# Antibody recognition of an Acinetobacter I42 family protease inhibitor

Target, a protease inhibitor I42 family protein from an unclassified Acinetobacter: MTKKVILSLMSSVMILTGCQTSLLGQKKPQADFVYTNQQKCENPVQLKVGQTFRFNAAENVTTGYYWALTSFDDTLLKVEQSYVSDYAKPNMVGVGGTKSFIFTALKSGQTAIELHHGRGGSRYDSVSWQCKIQISDAIQ

Starting antibody Fv, numbered sequentially along each chain: VH: QVQLVQSGAEVKKTGSSVKVSCKASGYTFTSYPIHWVRQAPGQALEWMGHFWVTLDLPKYNDKFKGRVTLTVDRSMSTAYMELSSLRSEDTAMYYCKTGTLDFDYWGQGTMVTVSS VL: DIVMTQSPDSLAVSLGERATINCKSSQSSQSSQGIDIIVTWYQQKPGQPPKLLIYWNSVRDSGVPDRFSGSGSGTDFTLTISSLQAEDVAVYYCQNVNSSRYTFGQGTKVEIK

Modelled complex:
């Protein structure tokens, strides 16, 4: 009973907190919550001030498709982006990668983010990913 | 075909409030946010806020701080913008629009004139 | 907030000549560092709502004539009318559409010289 409870708590903590760089060494999961475009937002995602929320998605700009952050509240969230290529081969055509948006909660409140993956020139070529976010004070 | 039809022109006194409606048709109302944009005579366009209809959540331009309230009625496919404590400088054409990338349709505008 | 600054404020161009409108964004140092700016260009004629010309920096909306083109990246964006026509007399606005606040530029009035 005690070993099962300890293992379950450790698994929950590892899932909820994500991996720090000290735990991974090689990967870049630097967030308290990590989502991909294939996972539905819990709506809302519950953050405390200072916590981070990471969105990762496949992106291949040579196809003309890009992930765009089309809505967020910059009074409640700070955002950074990054891109990591899938390959180190400079001569390969059509190489894709992983696009990331990393949000840091700045202030308590309720807000949302909206991301689109789309190709210009067509209204029918975009797919949106939306998430409501509830931010509470860190001391609460 | 997508259409946004706004309520008619309003003449208001300073200190009062105005509520402009924007009825949407020709698309799924919850699929896109509704933005509100105003333009004083001879002036630039000014974004007032938007409503994430899917998430039932407004976002406001802080310039209007507490004076703007955005709401929707999903059963009527209608968005509302209410501006309170009206000042003469609030005299403007008020537009609603849909808003995401090339899904960009504007209402005809609602002239609001504020006089003392 | 991101501020969108257009130049020039007004522009007089002879029929058939090139008109060039610039739009420069500021960047938030705290909240949107490193976020790609997405710009939309609008045309507005007197008594009408704005009409979408260009979205996603460079993509013409359906039905917009080929003489309209958008370009730019980072913080510097340009709308070009390659051969000005009489019906192009209007005010042109850029707008940031992928950060908070959805800020418009102040507008550029284009006239026939």
């Amino acid at each position: 009973m005690t070993k099962k409870v300890i293992l379950s708590l450790m698994s929950s903590v590892m899932i909820l907190t994500g991996c720090q760089t000290s735990l991974l060494g090689q990967k870049k999961p630097q967030a308290d919550f990590v989502y991909t475009n294939q996972q539905k937002c819990e709506n809302p995602v519950q953050l405390k001030v200072g916590q981070t929320f990471r969105f990762n998605a496949a992106e291949n700009v040579t196809t003309g498709y890009y992930w765009a952050l089309t809505s967020f509240d910059d009074t409640l969230l700070k955002v950074e982006q990054s891109y990591v290529s899938d390959y180190a081969k400079p001569n390969m055509v059509g190489v894709g990668g992983t696009k990331s948006f990393i949000f840091t909660a700045l202030k308590s409140g309720q807000t949302a983010i909206e991301l689109h993956h789309g190709r210009g020139g067509s209204r029918y070529d975009s797919v949106s990913w939306q998430c409501k976010i509830q931010i509470s004070d860190a001391i609460q | 075909q997508v259409q946004l039809v706004q309520s008619g022109a309003e003449v208001k006194k300073t200190g009062s409030s105005v509520k402009v409606s924007c009825k949407a048709s020709g698309y799924t109302f919850t699929s896109y946010p509704i933005h509100w944009v105003r333009q004083a005579p001879g002036q630039a366009l000014e974004w007032m806020g938007h409503f994430w209809v899917t998430l039932d959540l407004p976002k406001y331009n802080d310039k209007f701080k507490g004076r703007v309230t955005l709401t929707v009625d999903r059963s009527m496919s209608t968005a509302y913008m209410e501006l309170s404590s009206l000042r003469s400088e609030d005299t403007a054409m008020y537009y609603c629009k849909t808003g995401t990338l090339d899904f960009d349709y504007w209402g005809q505008g609602t002239m609001v004139t504020v006089s003392s | 907030d991101i501020v969108m600054t257009q130049s020039p404020d007004s522009l007089a161009v002879s029929l058939g000549e090139r008109a060039t409108i610039n739009c420069k964004s500021s960047q938030s140092s705290q909240s949107s560092q490193g976020i790609d700016i997405i710009v939309t260009w609008y045309q507005q004629k007197p008594g009408q709502p704005p009409k979408l010309l260009i979205y996603w920096n460079s993509v013409r909306d359906s039905g917009v004539p080929d003489r309209f083109s958008g370009s730019g990246s980072g913080t510097d964006f340009t709308l070009t009318i390659s051969s000005l026509q009489a019906e192009d007399v209007a005010v042109y606005y850029c707008q940031n559409v992928n950060s908070s606040r959805y800020t418009f530029g102040q507008g550029t009035k284009v006239e026939i010289k």

All structures were computed, and every verdict on binding is a prediction from a modeled interface, not a measurement.

## 1. VL Tyr55→Trp

VL Tyr55→Trp was computed to be neutral, and the parent sequence was kept. This framework tyrosine had lain against target Gly120 and Gly121, hydrogen-bonding to the Gly121 backbone. Tryptophan rested on target Ser122 instead, apparently an even exchange.

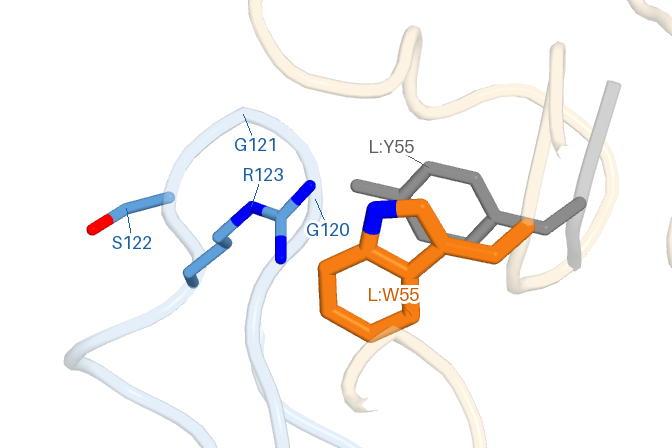
VL Tyr55→Trp beside target Gly120 to Arg123, with the old side chain gray, the new one orange and target residues blue. These views use one predicted model apiece and draw its polar contacts as dashes; the text follows the consensus of the predictions, so the two can differ.

## 2. VH Leu55→Phe

VH Leu55→Phe brought a predicted gain and entered the parent sequence. In CDR-H2, leucine had touched only target Lys132. Phenylalanine kept the main-chain hydrogen bond to that residue and also reached target Asn43, Ala112, Gln130 and Cys131. The broad ring probably buried more of this strand surface, outweighing hydrogen bonds lost by VH Tyr105 and VL Tyr55.

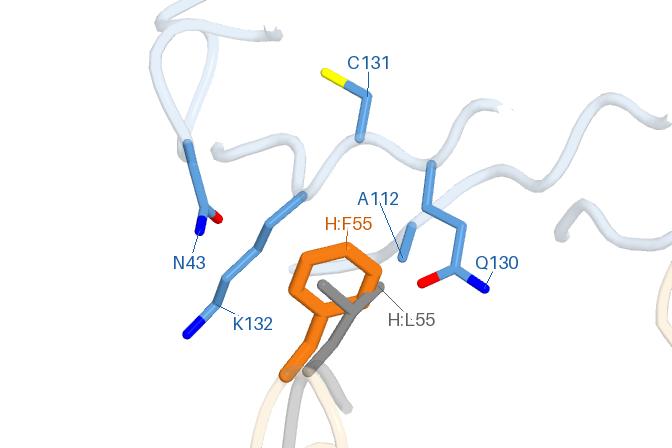
VH Leu55→Phe with target Asn43, Ala112, Gln130, Cys131 and Lys132.

## 3. VL Tyr102→Arg

By the score, VL Tyr102→Arg was level with the parent sequence, which stayed in place. Either residue at this CDR-L3 position hydrogen-bonded to target Ser71, suggesting that a polar tip mattered more than a ring.

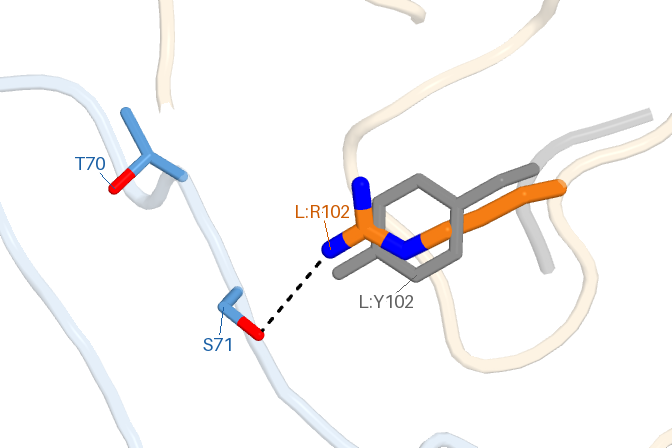
VL Tyr102→Arg with target Thr70 and Ser71.

## 4. VL Ser31→Arg and VL Ser99→Gly

Together, VL Ser31→Arg and VL Ser99→Gly were computed to be favorable, and both were carried forward. In CDR-L1, Ser31 had hydrogen-bonded to the backbone of target Asp74 and Val79, whereas arginine found no stable partner in this model. In CDR-L3, Ser99 had only grazed target Phe72, but glycine formed main-chain hydrogen bonds with target Leu69 and Phe72.

Removing the side chain may have let the backbones approach, although neither change was tested alone. VH Lys59 also traded its salt bridge with target Asp73 for hydrogen bonds to target Ser71 and Phe72.

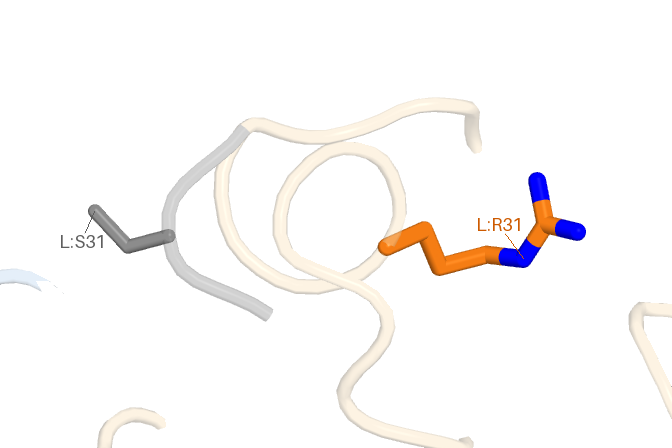
VL Ser31→Arg, with the old binder laid onto the new pose and no target residue near enough to draw.

## 5. VL Ser100→Asn

VL Ser100→Asn was inferior by the score and was dropped. The CDR-L3 serine had hydrogen-bonded to the backbone of target Phe72 and Asp74. Asparagine touched the same residues but bonded only to the Asp74 side chain, and VH Lys59 lost its bond to target Ser71. A short hydroxyl seemed to fit this loop better than an amide.

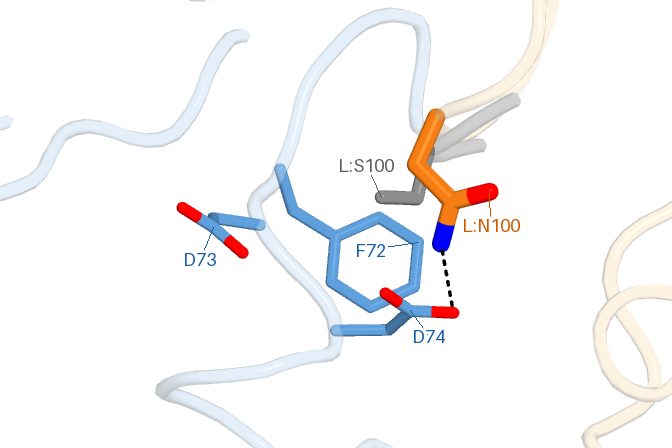
VL Ser100→Asn with target Phe72, Asp73 and Asp74.

## 6. VH Leu57→Tyr and VH Phe103→Glu

A predicted loss followed VH Leu57→Tyr with VH Phe103→Glu, so neither was retained. In CDR-H2, tyrosine gave up leucine's contact with target Lys132 and added hydrogen bonds to target Asp73 and Thr111. In CDR-H3, glutamate added a salt bridge to target Arg123, which phenylalanine had simply leaned on. However, VH His50 and VH Trp52 lost their bonds to target Ser71. The new polar contacts may not have repaid that loss and the cost of shedding water.

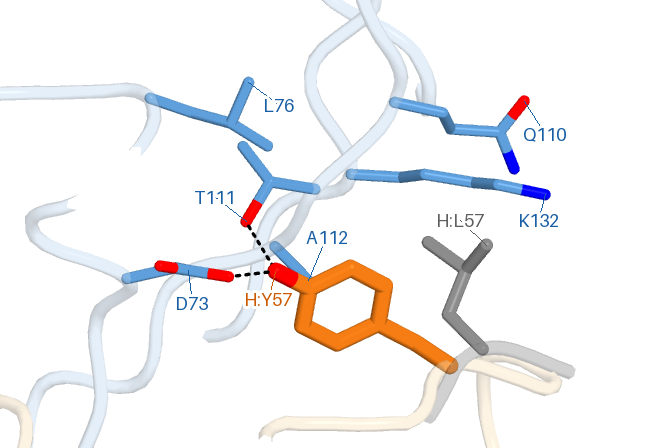
VH Leu57→Tyr with target Asp73, Gln110, Thr111 and Lys132.

## 7. VH Lys59→Leu and VH Asp102→Gln

Combining VH Lys59→Leu and VH Asp102→Gln made little predicted difference, and the parent sequence stood. Leucine still touched target Asp73 but lacked lysine's hydrogen bonds to target Ser71 and Phe72. Glutamine lay against target Arg123, where aspartate had made a main-chain hydrogen bond. New contacts from VL Arg31 to target Asp74 and Lys78 may have compensated.

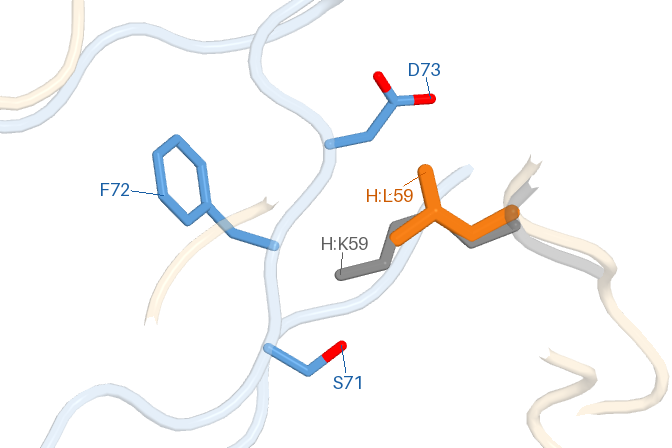
VH Lys59→Leu with target Ser71, Phe72 and Asp73.

## 8. VH Phe55→Glu and VL Trp56→Gln

The mutant carrying VH Phe55→Glu and VL Trp56→Gln was computed to be unfavorable and was set aside. Glutamate lost the ring's contacts with target Gln130 and Cys131, and formed no salt bridge with neighboring Lys132. In CDR-L2, tryptophan had covered target Tyr66, Ala68 and Gly118, while glutamine only brushed Gly120. Lost aromatic packing was the likely cause, though the share of each site was unresolved.

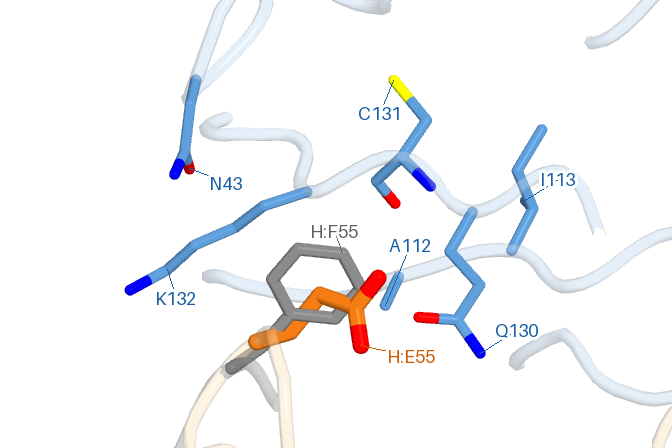
VH Phe55→Glu with target Ala112, Gln130, Cys131 and Lys132.

## 9. VH Phe55→Asp and VH Leu57→Asp

VH Phe55→Asp with VH Leu57→Asp produced a large predicted loss and was discarded. Between them, the original side chains had covered target Gln110 to Ala112 and Gln130 to Lys132. The mutant could not be placed reliably on the target, so its contacts were unknown. Short, charged side chains were plausibly poor substitutes for that hydrophobic cover, even near a lysine.

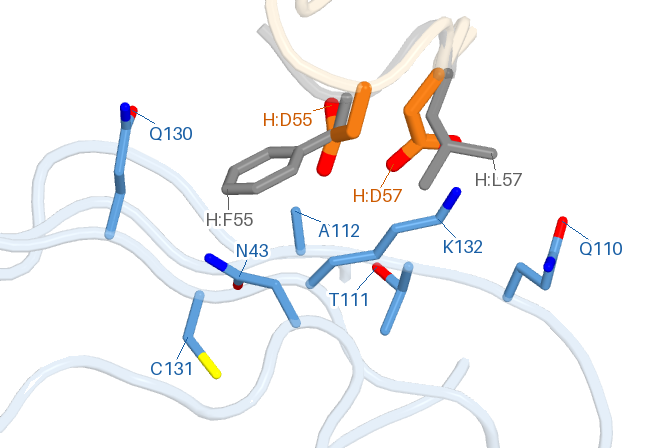
VH Phe55→Asp and VH Leu57→Asp, laid onto the earlier design's pose, with target Gln110 to Ala112 and Gln130 to Lys132.

## 10. VH Leu101→Phe and VL Tyr55→His

The pairing of VH Leu101→Phe and VL Tyr55→His was superior by the score and became the parent sequence. In CDR-H3, leucine had touched only target His116, whereas phenylalanine also spanned Thr70 and Gly121. Histidine rested on target Gly121, without tyrosine's hydrogen bond or its contact with Gly120. VH Trp52 extended onto target Ile113 and Gln130 while losing its bond to Ser71. Broader aromatic packing may have been responsible, but the changes were not separated.

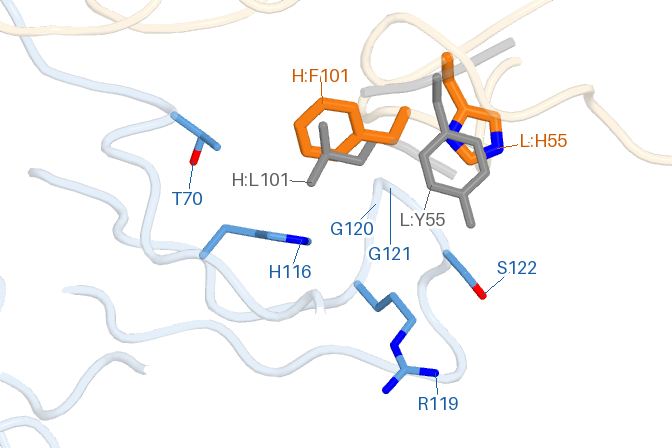
VH Leu101→Phe and VL Tyr55→His with target Thr70, His116, Gly120 and Gly121.

## 11. VL Ser32→Pro

VL Ser32→Pro gave neither a predicted gain nor a clear loss, and was not adopted. The CDR-L1 serine had only skimmed target Phe72 and Val79, and proline made no lasting contact. Adjacent VL Arg31 lost its hold on target Lys78, Val79 and Leu106, perhaps offset by a new main-chain bond from VL Gly99 to target Thr70.

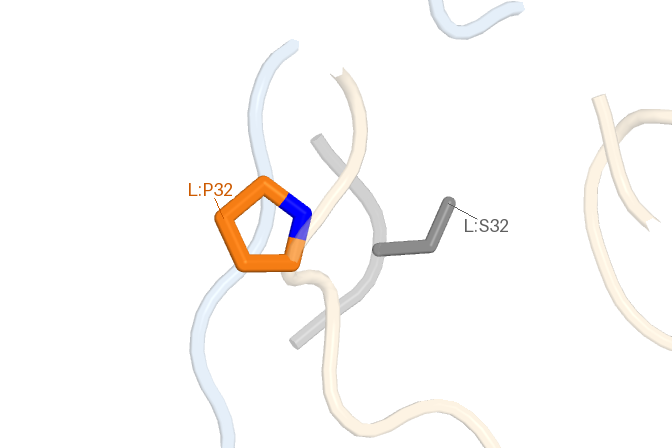
VL Ser32→Pro, with the old binder laid onto the new pose and no target residue within drawing range.

## 12. VL Ile35→Leu and VL Ser100→Asp

VL Ile35→Leu with VL Ser100→Asp was computed to be strongly unfavorable, leaving the parent sequence unchanged. In CDR-L1, leucine kept isoleucine's contacts with target Leu69 and Phe101 but missed Val79. Aspartate lost serine's bond to the target Phe72 backbone and put a negative charge beside target Asp73 and Asp74. Repulsion probably contributed, although looser hydrophobic packing could also have played a part.

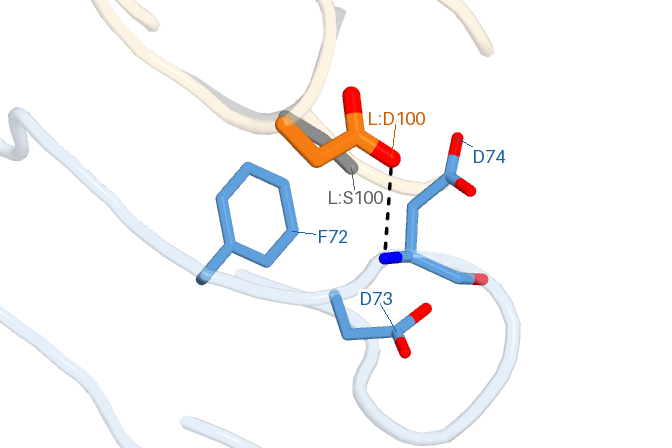
VL Ser100→Asp with target Phe72, Asp73 and Asp74.

## 13. VL Arg31→Ser and VL Gly99→Thr

Introducing VL Arg31→Ser and VL Gly99→Thr led to a predicted loss, and both were rejected. In the parent sequence, Arg31 by now bonded to the backbone of target Asp74 and Val79 and lay along Lys78 and Leu106. Serine preserved the bonds but not the longer reach. Threonine lost glycine's main-chain bonds to target Leu69 and Phe72, which serine had also lacked, consistent with there being little room for a side chain.

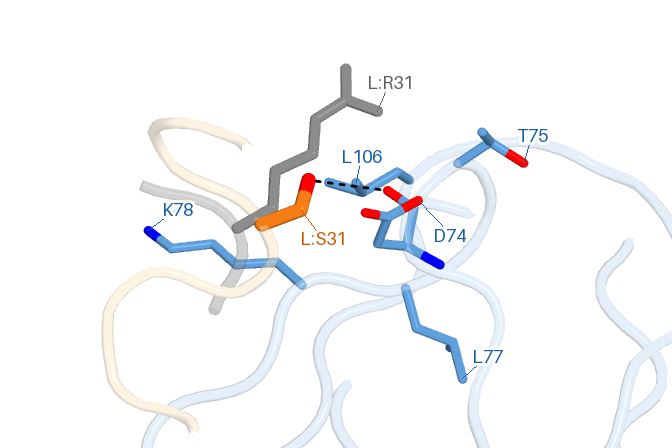
VL Arg31→Ser with target Asp74, Lys78 and Leu106.

## 14. VL Arg31→Gly and VL Tyr102→Leu

The mutant with VL Arg31→Gly and VL Tyr102→Leu scored as inferior and was not kept. Neither new residue held on to the target: arginine's contacts vanished, as did tyrosine's hydrogen bonds to target Thr70 and Ser71, which a leucine side chain cannot supply. The antibody shifted, and VH Trp52 left target Ile113, Glu114 and Gln130. One or both VL residues may therefore have helped to position the whole Fv.

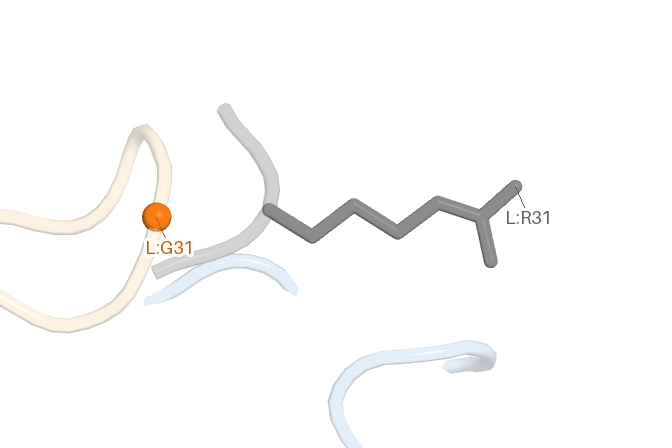
VL Arg31→Gly, with the old binder laid onto the new pose and no target residue close enough to show.

## 15. VH Trp52→Leu and VL Arg31→Asp

VH Trp52→Leu plus VL Arg31→Asp was computed to be unfavorable, so the parent sequence remained. The CDR-H2 tryptophan had covered target Ser71, Ala112, Ile113, Glu114 and Gln130, while leucine scarcely reached Ala112 and Glu114. Aspartate kept none of arginine's contacts, and VL Gln33 lost its main-chain bonds to target Val79 and Gln81. Either the missing ring or an acid near target Asp74 could have accounted for the result.

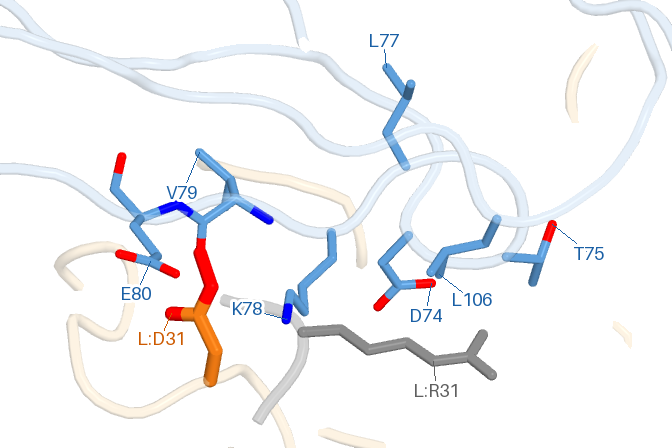
VL Arg31→Asp with target Asp74, Lys78, Val79 and Leu106.

## 16. VH Trp52→Tyr and VH Lys59→Arg

VH Trp52→Tyr with VH Lys59→Arg was comparable to the parent sequence by the score and did not replace it. Tyrosine covered less surface than tryptophan but hydrogen-bonded to target Glu114 and Gln130. Arginine reproduced lysine's bonds to target Ser71 and Phe72. These conservative changes appeared to preserve the role of each position.

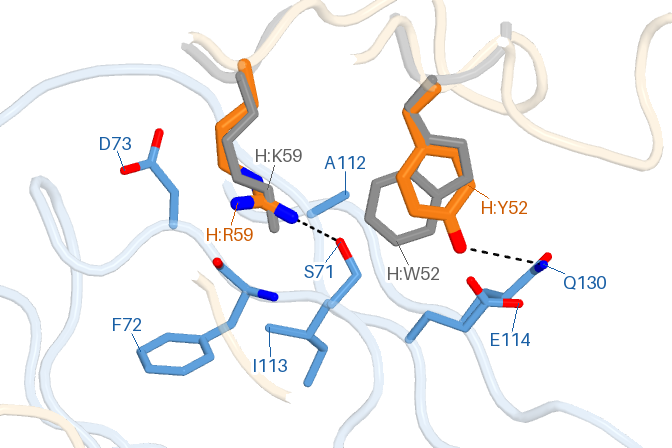
VH Trp52→Tyr and VH Lys59→Arg with target Ser71, Phe72, Glu114 and Gln130.

## What the predictions favored

The best design was mutant 10, which combined VH Leu55→Phe, VH Leu101→Phe, VL Ser31→Arg, VL Tyr55→His and VL Ser99→Gly. It showed a large predicted gain over the starting antibody, with a confidently modeled interface.

Final sequence: VH: QVQLVQSGAEVKKTGSSVKVSCKASGYTFTSYPIHWVRQAPGQALEWMGHFWVTFDLPKYNDKFKGRVTLTVDRSMSTAYMELSSLRSEDTAMYYCKTGTFDFDYWGQGTMVTVSS VL: DIVMTQSPDSLAVSLGERATINCKSSQSSQRSQGIDIIVTWYQQKPGQPPKLLIHWNSVRDSGVPDRFSGSGSGTDFTLTISSLQAEDVAVYYCQNVNGSRYTFGQGTKVEIK

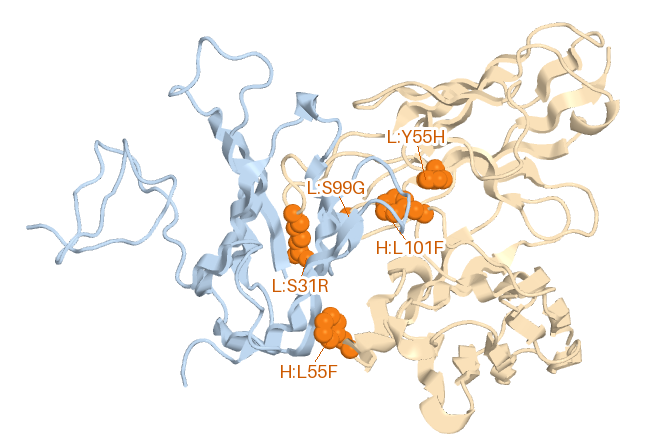
The final complex, with the target pale blue, the binder pale orange and side chains that differ from the start as orange spheres.

The predictions favored aromatic cover on the target's strands: VH Phe55 over Ala112 and Gln130 to Lys132, tryptophan or tyrosine at VH 52 near Glu114, and VH Phe101 and VL Trp56 around His116. VH Leu57 and VL Ile35 supplied aliphatic packing. Only the benefit of VH Phe55 was isolated by a single change.

Along target Leu69 to Asp74, the models preferred small residues able to bond to the backbone, namely VL Gly99 and VL Ser100. Tyrosine or arginine served at VL 102, and the long VL Arg31 reached from target Asp74 to Leu106. VL 32, VL 55 and VH 59 appeared more tolerant.

The predictions argued against acids at VH 55 and 57 or near target Asp73 and Asp74, against enlarging VL 99 or 100, and against replacing interface rings with smaller, nonaromatic side chains.